Reading the interface of a minibinder against a glycoside hydrolase domain

The starting design is a three-helix minibinder of 76 residues: GMSLEELKEKGREILERAKEALKRGDFDEMFRLLEEFREVFDQIIEIKEKDPNMTDEELKIIKRQLPVFLLKLVSQ

Its target is a glycoside hydrolase family 13 N-terminal domain-containing protein from Thermodesulfobacteriota, possibly a single domain of it: MKFLLPLLGGLLLLAGCSTHSHGLHNGVVTLYLDVPAGRQVSLACSRDGFVPHPARREHGRWAVSLPADGPFRYFYLVDGAVYVPPCRLREKDDFGADNCVFDPGL

The predicted pose of the binder on its target:
Amino acid sequence: MKFLLPLLGGLLLLAGCSTHSHGLHNGVVTLYLDVPAGRQVSLACSRDGFVPHPARREHGRWAVSLPADGPFRYFYLVDGAVYVPPCRLREKDDFGADNCVFDPGL
Amino acid sequence: GMSLEELKEKGREILERAKEALKRGDFDEMFRLLEEFREVFDQIIEIKEKDPNMTDEELKIIKRQLPVFLLKLVSQ
């Protein structure tokens, strides 16, 4: 039964991938970050010039909800430091630093 | 005068040098480079103020980003 071991190994790799995700519901995107409780977590996004917005704790994850009516760039602040998670879509700003991208058309 | 693209490239180079100065603890050089960056950013804002497609609200949002670029620098 050699085929079960490679398949199981492949499944474990997929299951261990993401510290960041999002969900869509009724025109609202909720961004999730898998960082331990007790940290100071905020989201900053391009819609208002990256003003920090505190994240809420929800089911063992950090969460921030935004209108999903257009694309935006974002990053997190974790204990006052910029954190750019391994998001699927990324873009450099004008000065070469990375942002995550949310695009509702993708 | 420098073009918008030339100013962006200069700003990127200044921030890279300021990051290197920070890593080695050369705070005098880091602060000098951050002042140079602020001067470049002000020139970018002057160009954007002349753009007929730029609204006052958009310009306010862009101006707010100066401390964000500095925070990204120190958050290595």

Binder R12 and L15 in helix 1, F37 and I44 in helix 2, and F69 in helix 3 gather around the target's loop residue F95, while binder K8 forms a salt bridge with target D94. Helix 3 also lies across target F50, F75, L77 and V82, and its K72 pairs with target D93. Every structure here is computed, and every statement about binding rests on a predicted score for the interface, not on a measurement. Each candidate is made from the best design so far, called the template, and compared with it.

1. What does L71V do in helix 3? The candidate is predicted to bind more weakly. L71 rests against target L77 and V82, whereas valine only grazes them and target G80. The shorter side chain probably cannot cover this nonpolar patch from the present pose, and the template keeps its leucine.

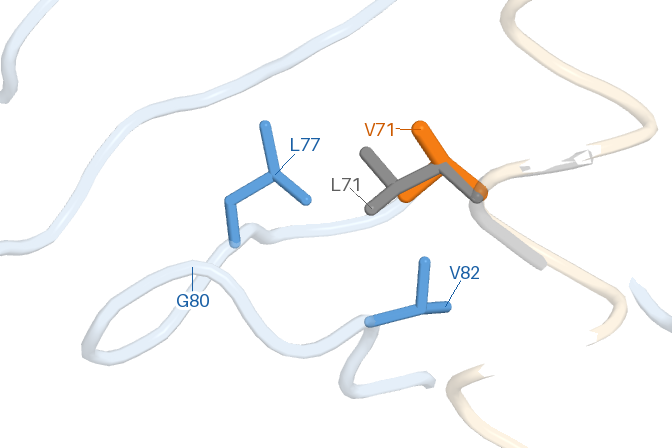
L71V beside target L77, G80 and V82, with the old side chain gray, the new one orange and target residues blue. Only one of the repeated predictions is pictured each time, with dashes for its possible hydrogen bonds; the description keeps to bonds found in a majority of the models.

2. How does K8Q/R12V/I61V compare? It is far inferior by the score and is dropped. In the template, K8 pairs with target D94, R12 leans on target F95 and I61 meets target D48. Glutamine removes a charge and both valines reduce reach, but the candidate cannot be placed reliably, and no single edit can be blamed.

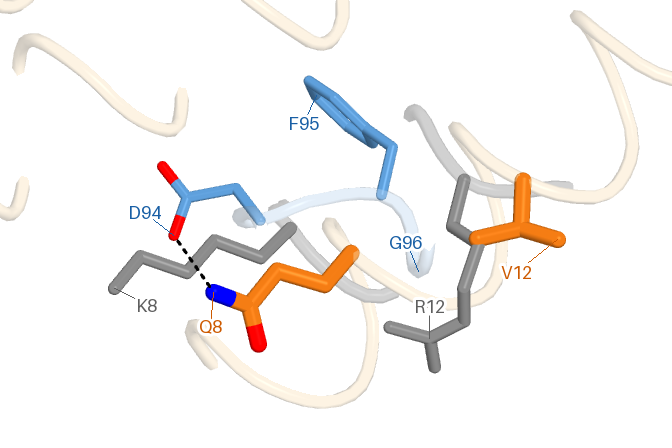
R12V and K8Q near target D94, F95 and G96.

3. What follows from K72I? A large predicted loss follows, so K72 stays. The lysine lies along target F75, V82 and A97, forming a salt bridge with target D93 and a hydrogen bond with target N99. Isoleucine is shorter and can supply neither polar interaction, which may be why the binder's position becomes uncertain.

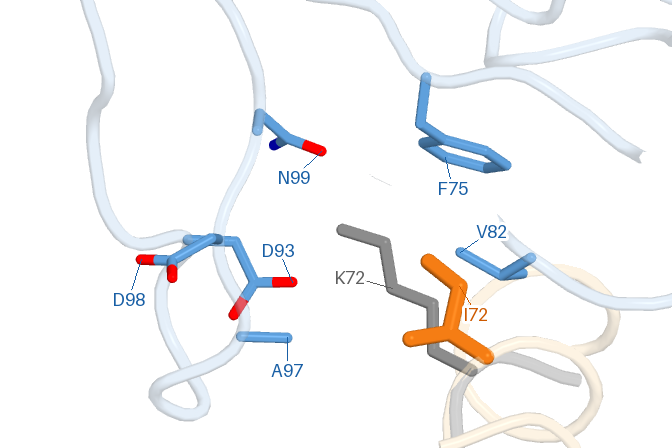
K72I, laid onto the template's pose, among target F75, V82, D93 and N99.

4. Is G11A/I44V/V68I a gain or a loss? It is computed to be strongly unfavorable and is set aside. Binder G11 skims target F95, I44 presses against that ring, and V68 sits on target F50 and F75. Even small size changes might upset such close fits, though no dependable pose emerges to show which matters.

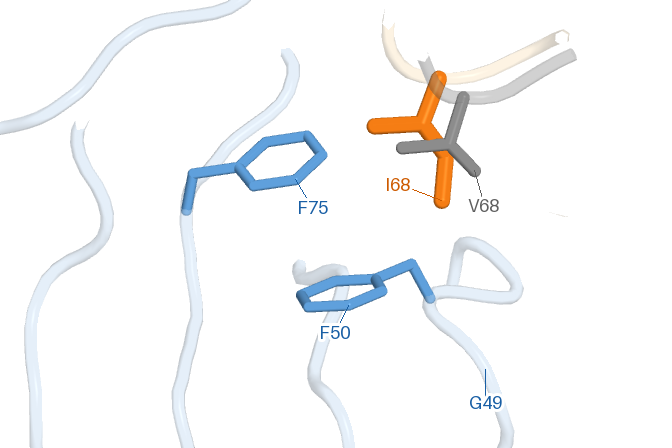
V68I beside target G49, F50 and F75.

5. Does R64K change anything? The score is essentially unchanged, and the template stands. R64 donates a hydrogen bond to the backbone of target D48, while lysine merely brushes target D48 and G49. That bond therefore seems to contribute little.

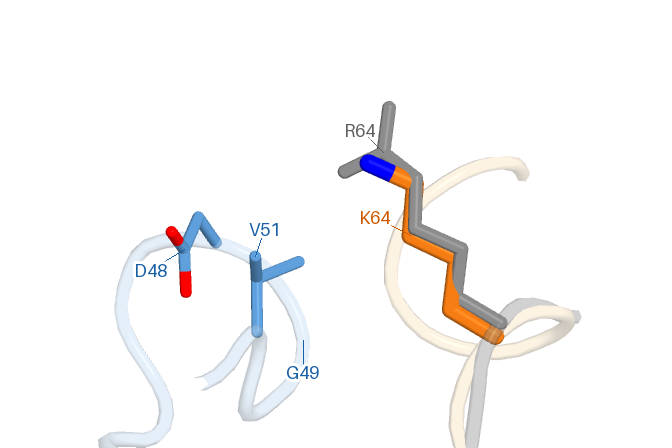
R64K near target D48, G49 and V51.

6. Where does I45A/R64W/V68I rank? It is far inferior by the score and is not kept. Binder I45 has no lasting target contact, R64 bonds to the backbone of target D48, and V68 touches target F50 and F75. The new contacts are uncertain. V68I also appears in candidate 4, which makes extra bulk there a suspect, although neither candidate isolates it.

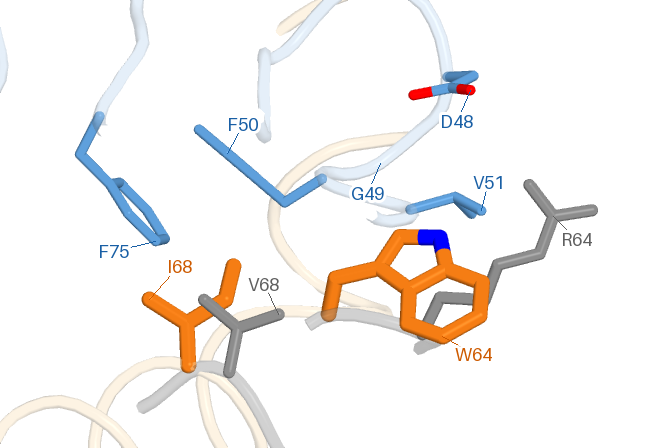
R64W and V68I with target D48, F50 and F75.

7. What comes of K8F/G11M/Q65W? Much weaker binding is predicted, and the template is retained. Phenylalanine cannot reproduce the salt bridge from K8 to target D94. The other edits add bulk where G11 approaches target F95 and Q65 meets target F50. Lost charge and crowding are both plausible causes, but there is no trustworthy pose to separate them.

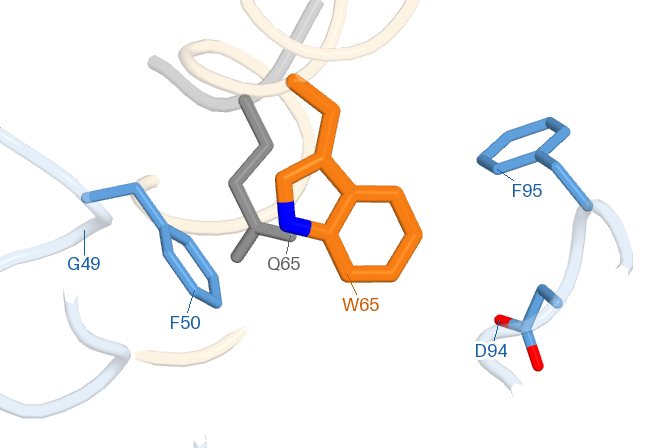
Q65W with target G49, F50, D94 and F95.

8. How does R12K/V68A/L71V fare? It is predicted to bind more tightly and becomes the template. The binder shifts: A68 keeps target F50 but leaves target F75, which V71 now covers in place of target L77 and V82. K12 only skims target F95. Binder F41 gains contact with that ring, K48 forms a salt bridge with target D94, and I61 reaches target R73. Binder R64 and S75 lose their hydrogen bonds to the target backbone, and S75 leaves target A81. Smaller side chains may let helix 3 settle differently. Since L71V alone is a predicted loss, the gain depends on the edits that accompany it.

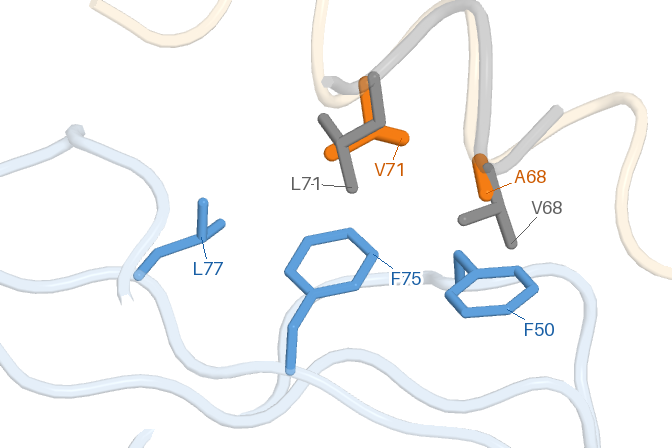
L71V and V68A near target F50, F75 and L77, with the earlier binder laid onto the candidate's pose.

9. What is the effect of I44F in helix 2? It brings a large predicted loss, so I44 remains. Phenylalanine still touches target F95 and adds target D94, while binder R64 gains hydrogen bonds to the backbone of target S46 and R47, and Q65 to that of target D94. However, K48 loses its salt bridge to target D94, and Q65 leaves target F50. The larger ring apparently disturbs more than the new contacts repay.

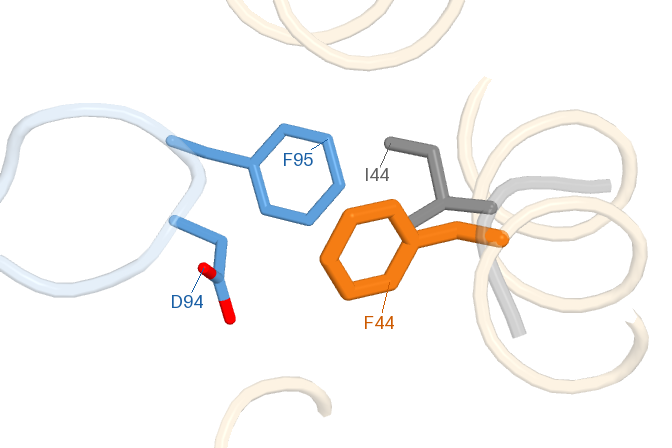
I44F beside target D94 and F95.

10. How does I62V/A68V/K72L score? It is far inferior, has no well-defined placement, and is discarded. In the template, I62 hardly reaches target D94 and A68 fits against target F50. K72 now hydrogen-bonds to target N99 and the backbone of target D98. Leucine cannot do this, echoing K72I, though the added bulk at binder position 68 may also contribute.

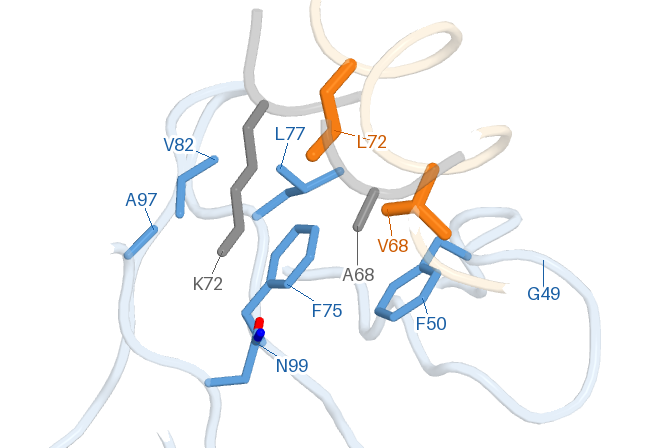
K72L and A68V, laid onto the template's pose, near target F50, F75, V82 and N99.

11. What happens with F41W in helix 2? The edit is computed to be favorable and joins the template. Both side chains lie against target F95, and no new partner appears. The broader indole ring may enclose that phenylalanine more fully, but the contacts alone do not explain the gain.

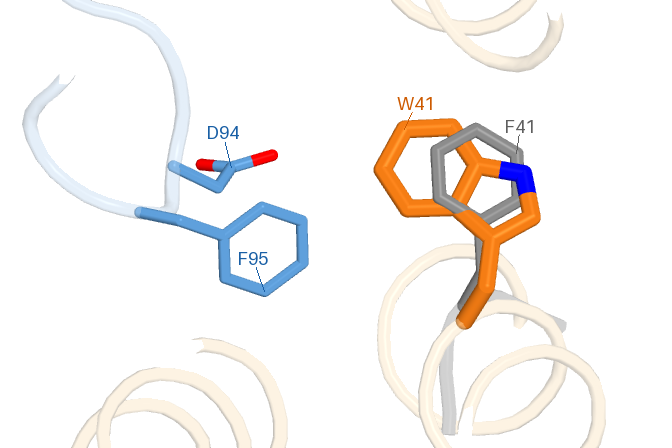
F41W beside target D94 and F95.

12. Does I62Q matter? The candidate is about level by the score, so I62 is kept. Isoleucine brushes target D94, and glutamine brushes target E91 as well. Binder E58 also comes close to the similarly charged target E91. Position 62 seems peripheral, and any small benefit might be offset by that repulsion.

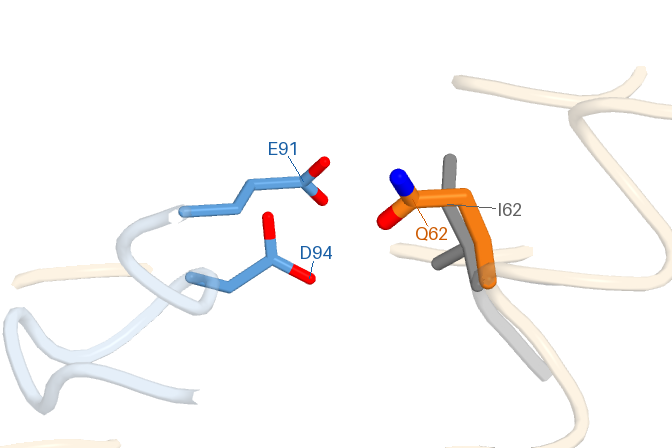
I62Q near target E91 and D94.

13. What does K12Q/W41M/Q65G yield? The result is a large predicted loss, with no reliable pose, and the template holds. K12 only grazes target F95, but W41 sits against it, and Q65 touches target F50 and R73 while hydrogen-bonding to target N99. Glycine removes that side chain and tends to loosen helices, while methionine gives up the aromatic ring. Their separate effects are unknown.

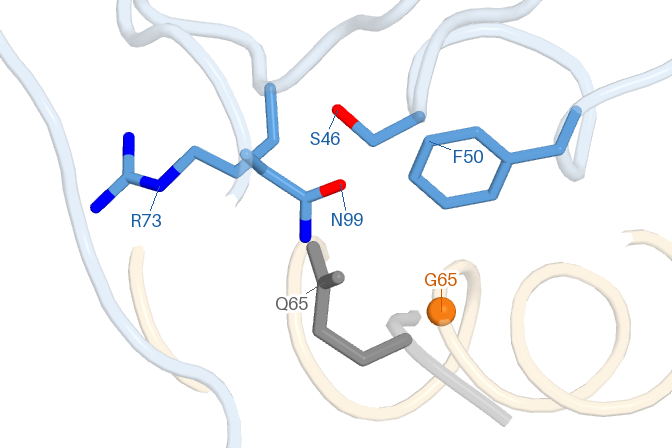
Q65G among target S46, F50, R73 and N99.

14. Which way does K12V/V71N/K72Y move the prediction? It moves toward much weaker binding, and the edits are dropped. Binder K12 has only a light contact with target F95, but V71 and K72 both cover target F75. Asparagine brings a polar group to that ring, and tyrosine is unlikely to copy lysine's bonds to target D98 and N99. With the placement unresolved, these remain inferences.

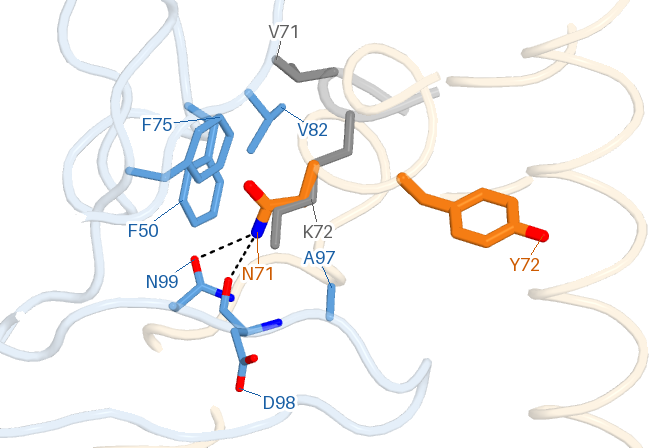
K72Y and V71N near target F75, V82, D98 and N99.

15. How does L15R in helix 1 perform? It is computed to be highly unfavorable and is not adopted. L15 belongs to the nonpolar pocket around target F95. Arginine would put a charge in that pocket, a likely reason why the binder no longer finds a convincing position.

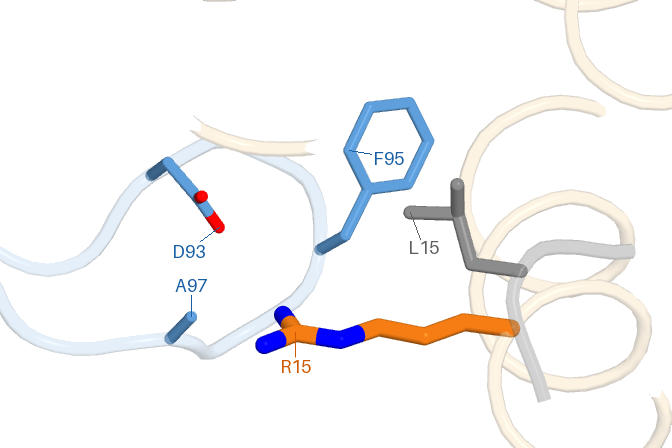
L15R beside target D93, F95 and A97.

16. And L15W? This candidate is also far inferior by the score, leaving L15 in place. Tryptophan loses leucine's contact with target F95 and forms no lasting substitute. Together with L15R, this suggests that the site needs a nonpolar side chain of moderate size.

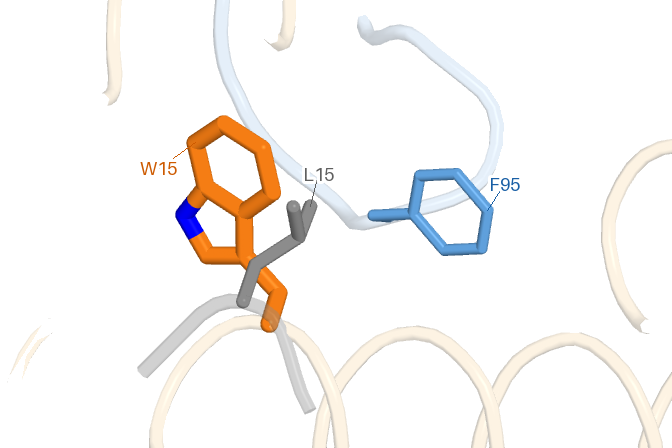
L15W with target F95.

17. What results from L66Y in helix 3? It gives a predicted gain and is carried into the template. Neither leucine nor tyrosine keeps up a contact with the target, so the contacts offer no explanation. An effect on the binder's own helices is possible.

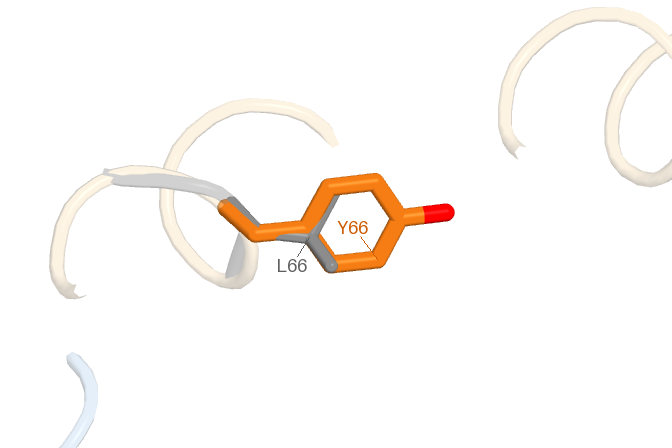
L66Y, with no target residue close enough to be drawn.

18. What does F37D do in helix 2? The candidate is predicted to bind far more weakly, so F37 stays. Its ring forms part of the pocket for target F95. Aspartate removes that surface and introduces a charge that is costly to bury, which probably accounts for the lack of a settled pose.

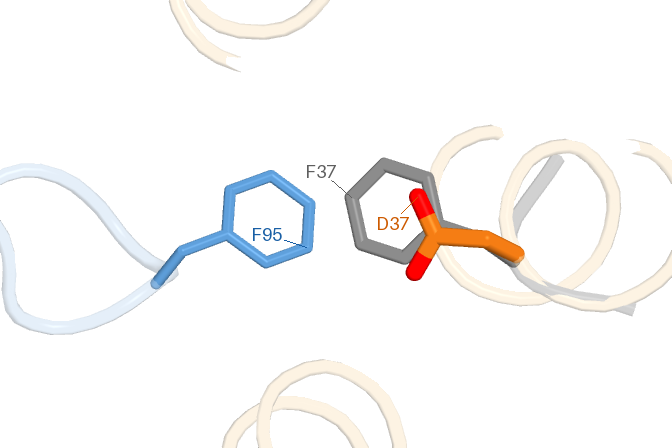
F37D beside target F95.

19. How does F69W/V71I/K72F compare? It is a large predicted loss and is rejected. In a shifted pose, W69 retains target D93 and F95, but I71 loses target F75. F72 still touches target F75 and V82, without lysine's hydrogen bonds. Binder Q65 loses target R73 and N99, and P67 leaves target G49, although R64 regains its bond to the backbone of target D48. The edits are not separable, but the result fits the idea that nonpolar contact is insufficient at binder position 72.

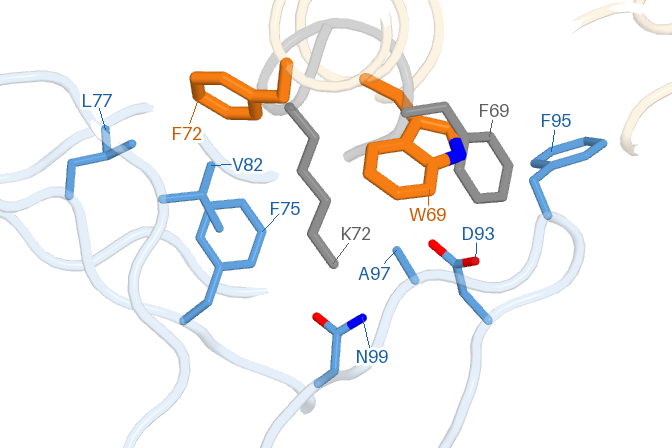
K72F and F69W among target F75, V82, D93, F95 and N99.

The best design is candidate 17, which carries R12K/F41W/L66Y/V68A/L71V: GMSLEELKEKGKEILERAKEALKRGDFDEMFRLLEEFREVWDQIIEIKEKDPNMTDEELKIIKRQYPAFLVKLVSQ

It is far superior to the starting design by the score, and its interface is predicted with confidence.

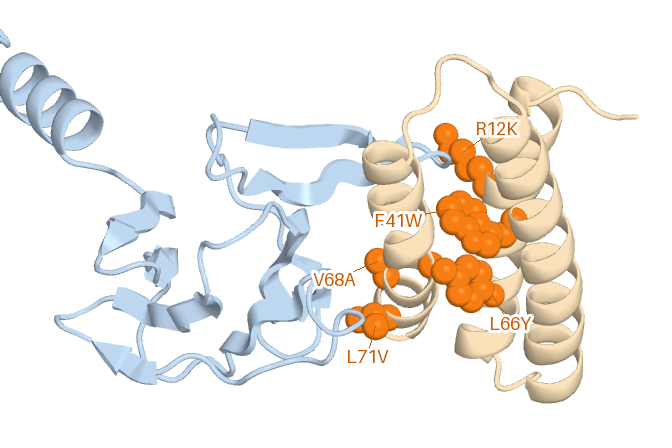
The whole final complex, with the target pale blue, the binder pale orange and the side chains that differ from the start as orange spheres.

The predictions favor a binder that encloses target F95 in a fitted nonpolar pocket, built here from L15, F37, W41, I44 and F69, with K12 alongside. Binder K8 and K48 supply positive charge for target D94. Along helix 3, I61 meets target R73, P67 meets target G49, and the compact A68 and V71, favored as part of a combination, cover target F50 and F75. Binder Q65 and K72 combine packing with hydrogen bonds to target N99, and K72 also bonds to the backbone of target D98. Tyrosine is favored at binder position 66 for no evident reason, while positions 62 and 64 tolerate the single edits tried.

The predictions argue against charge at binder positions 15 and 37, against larger rings at 15 and 44 even though one helps at 41, and against replacing K72, whose long chain and charged tip appear to suit both the nonpolar and polar parts of its site.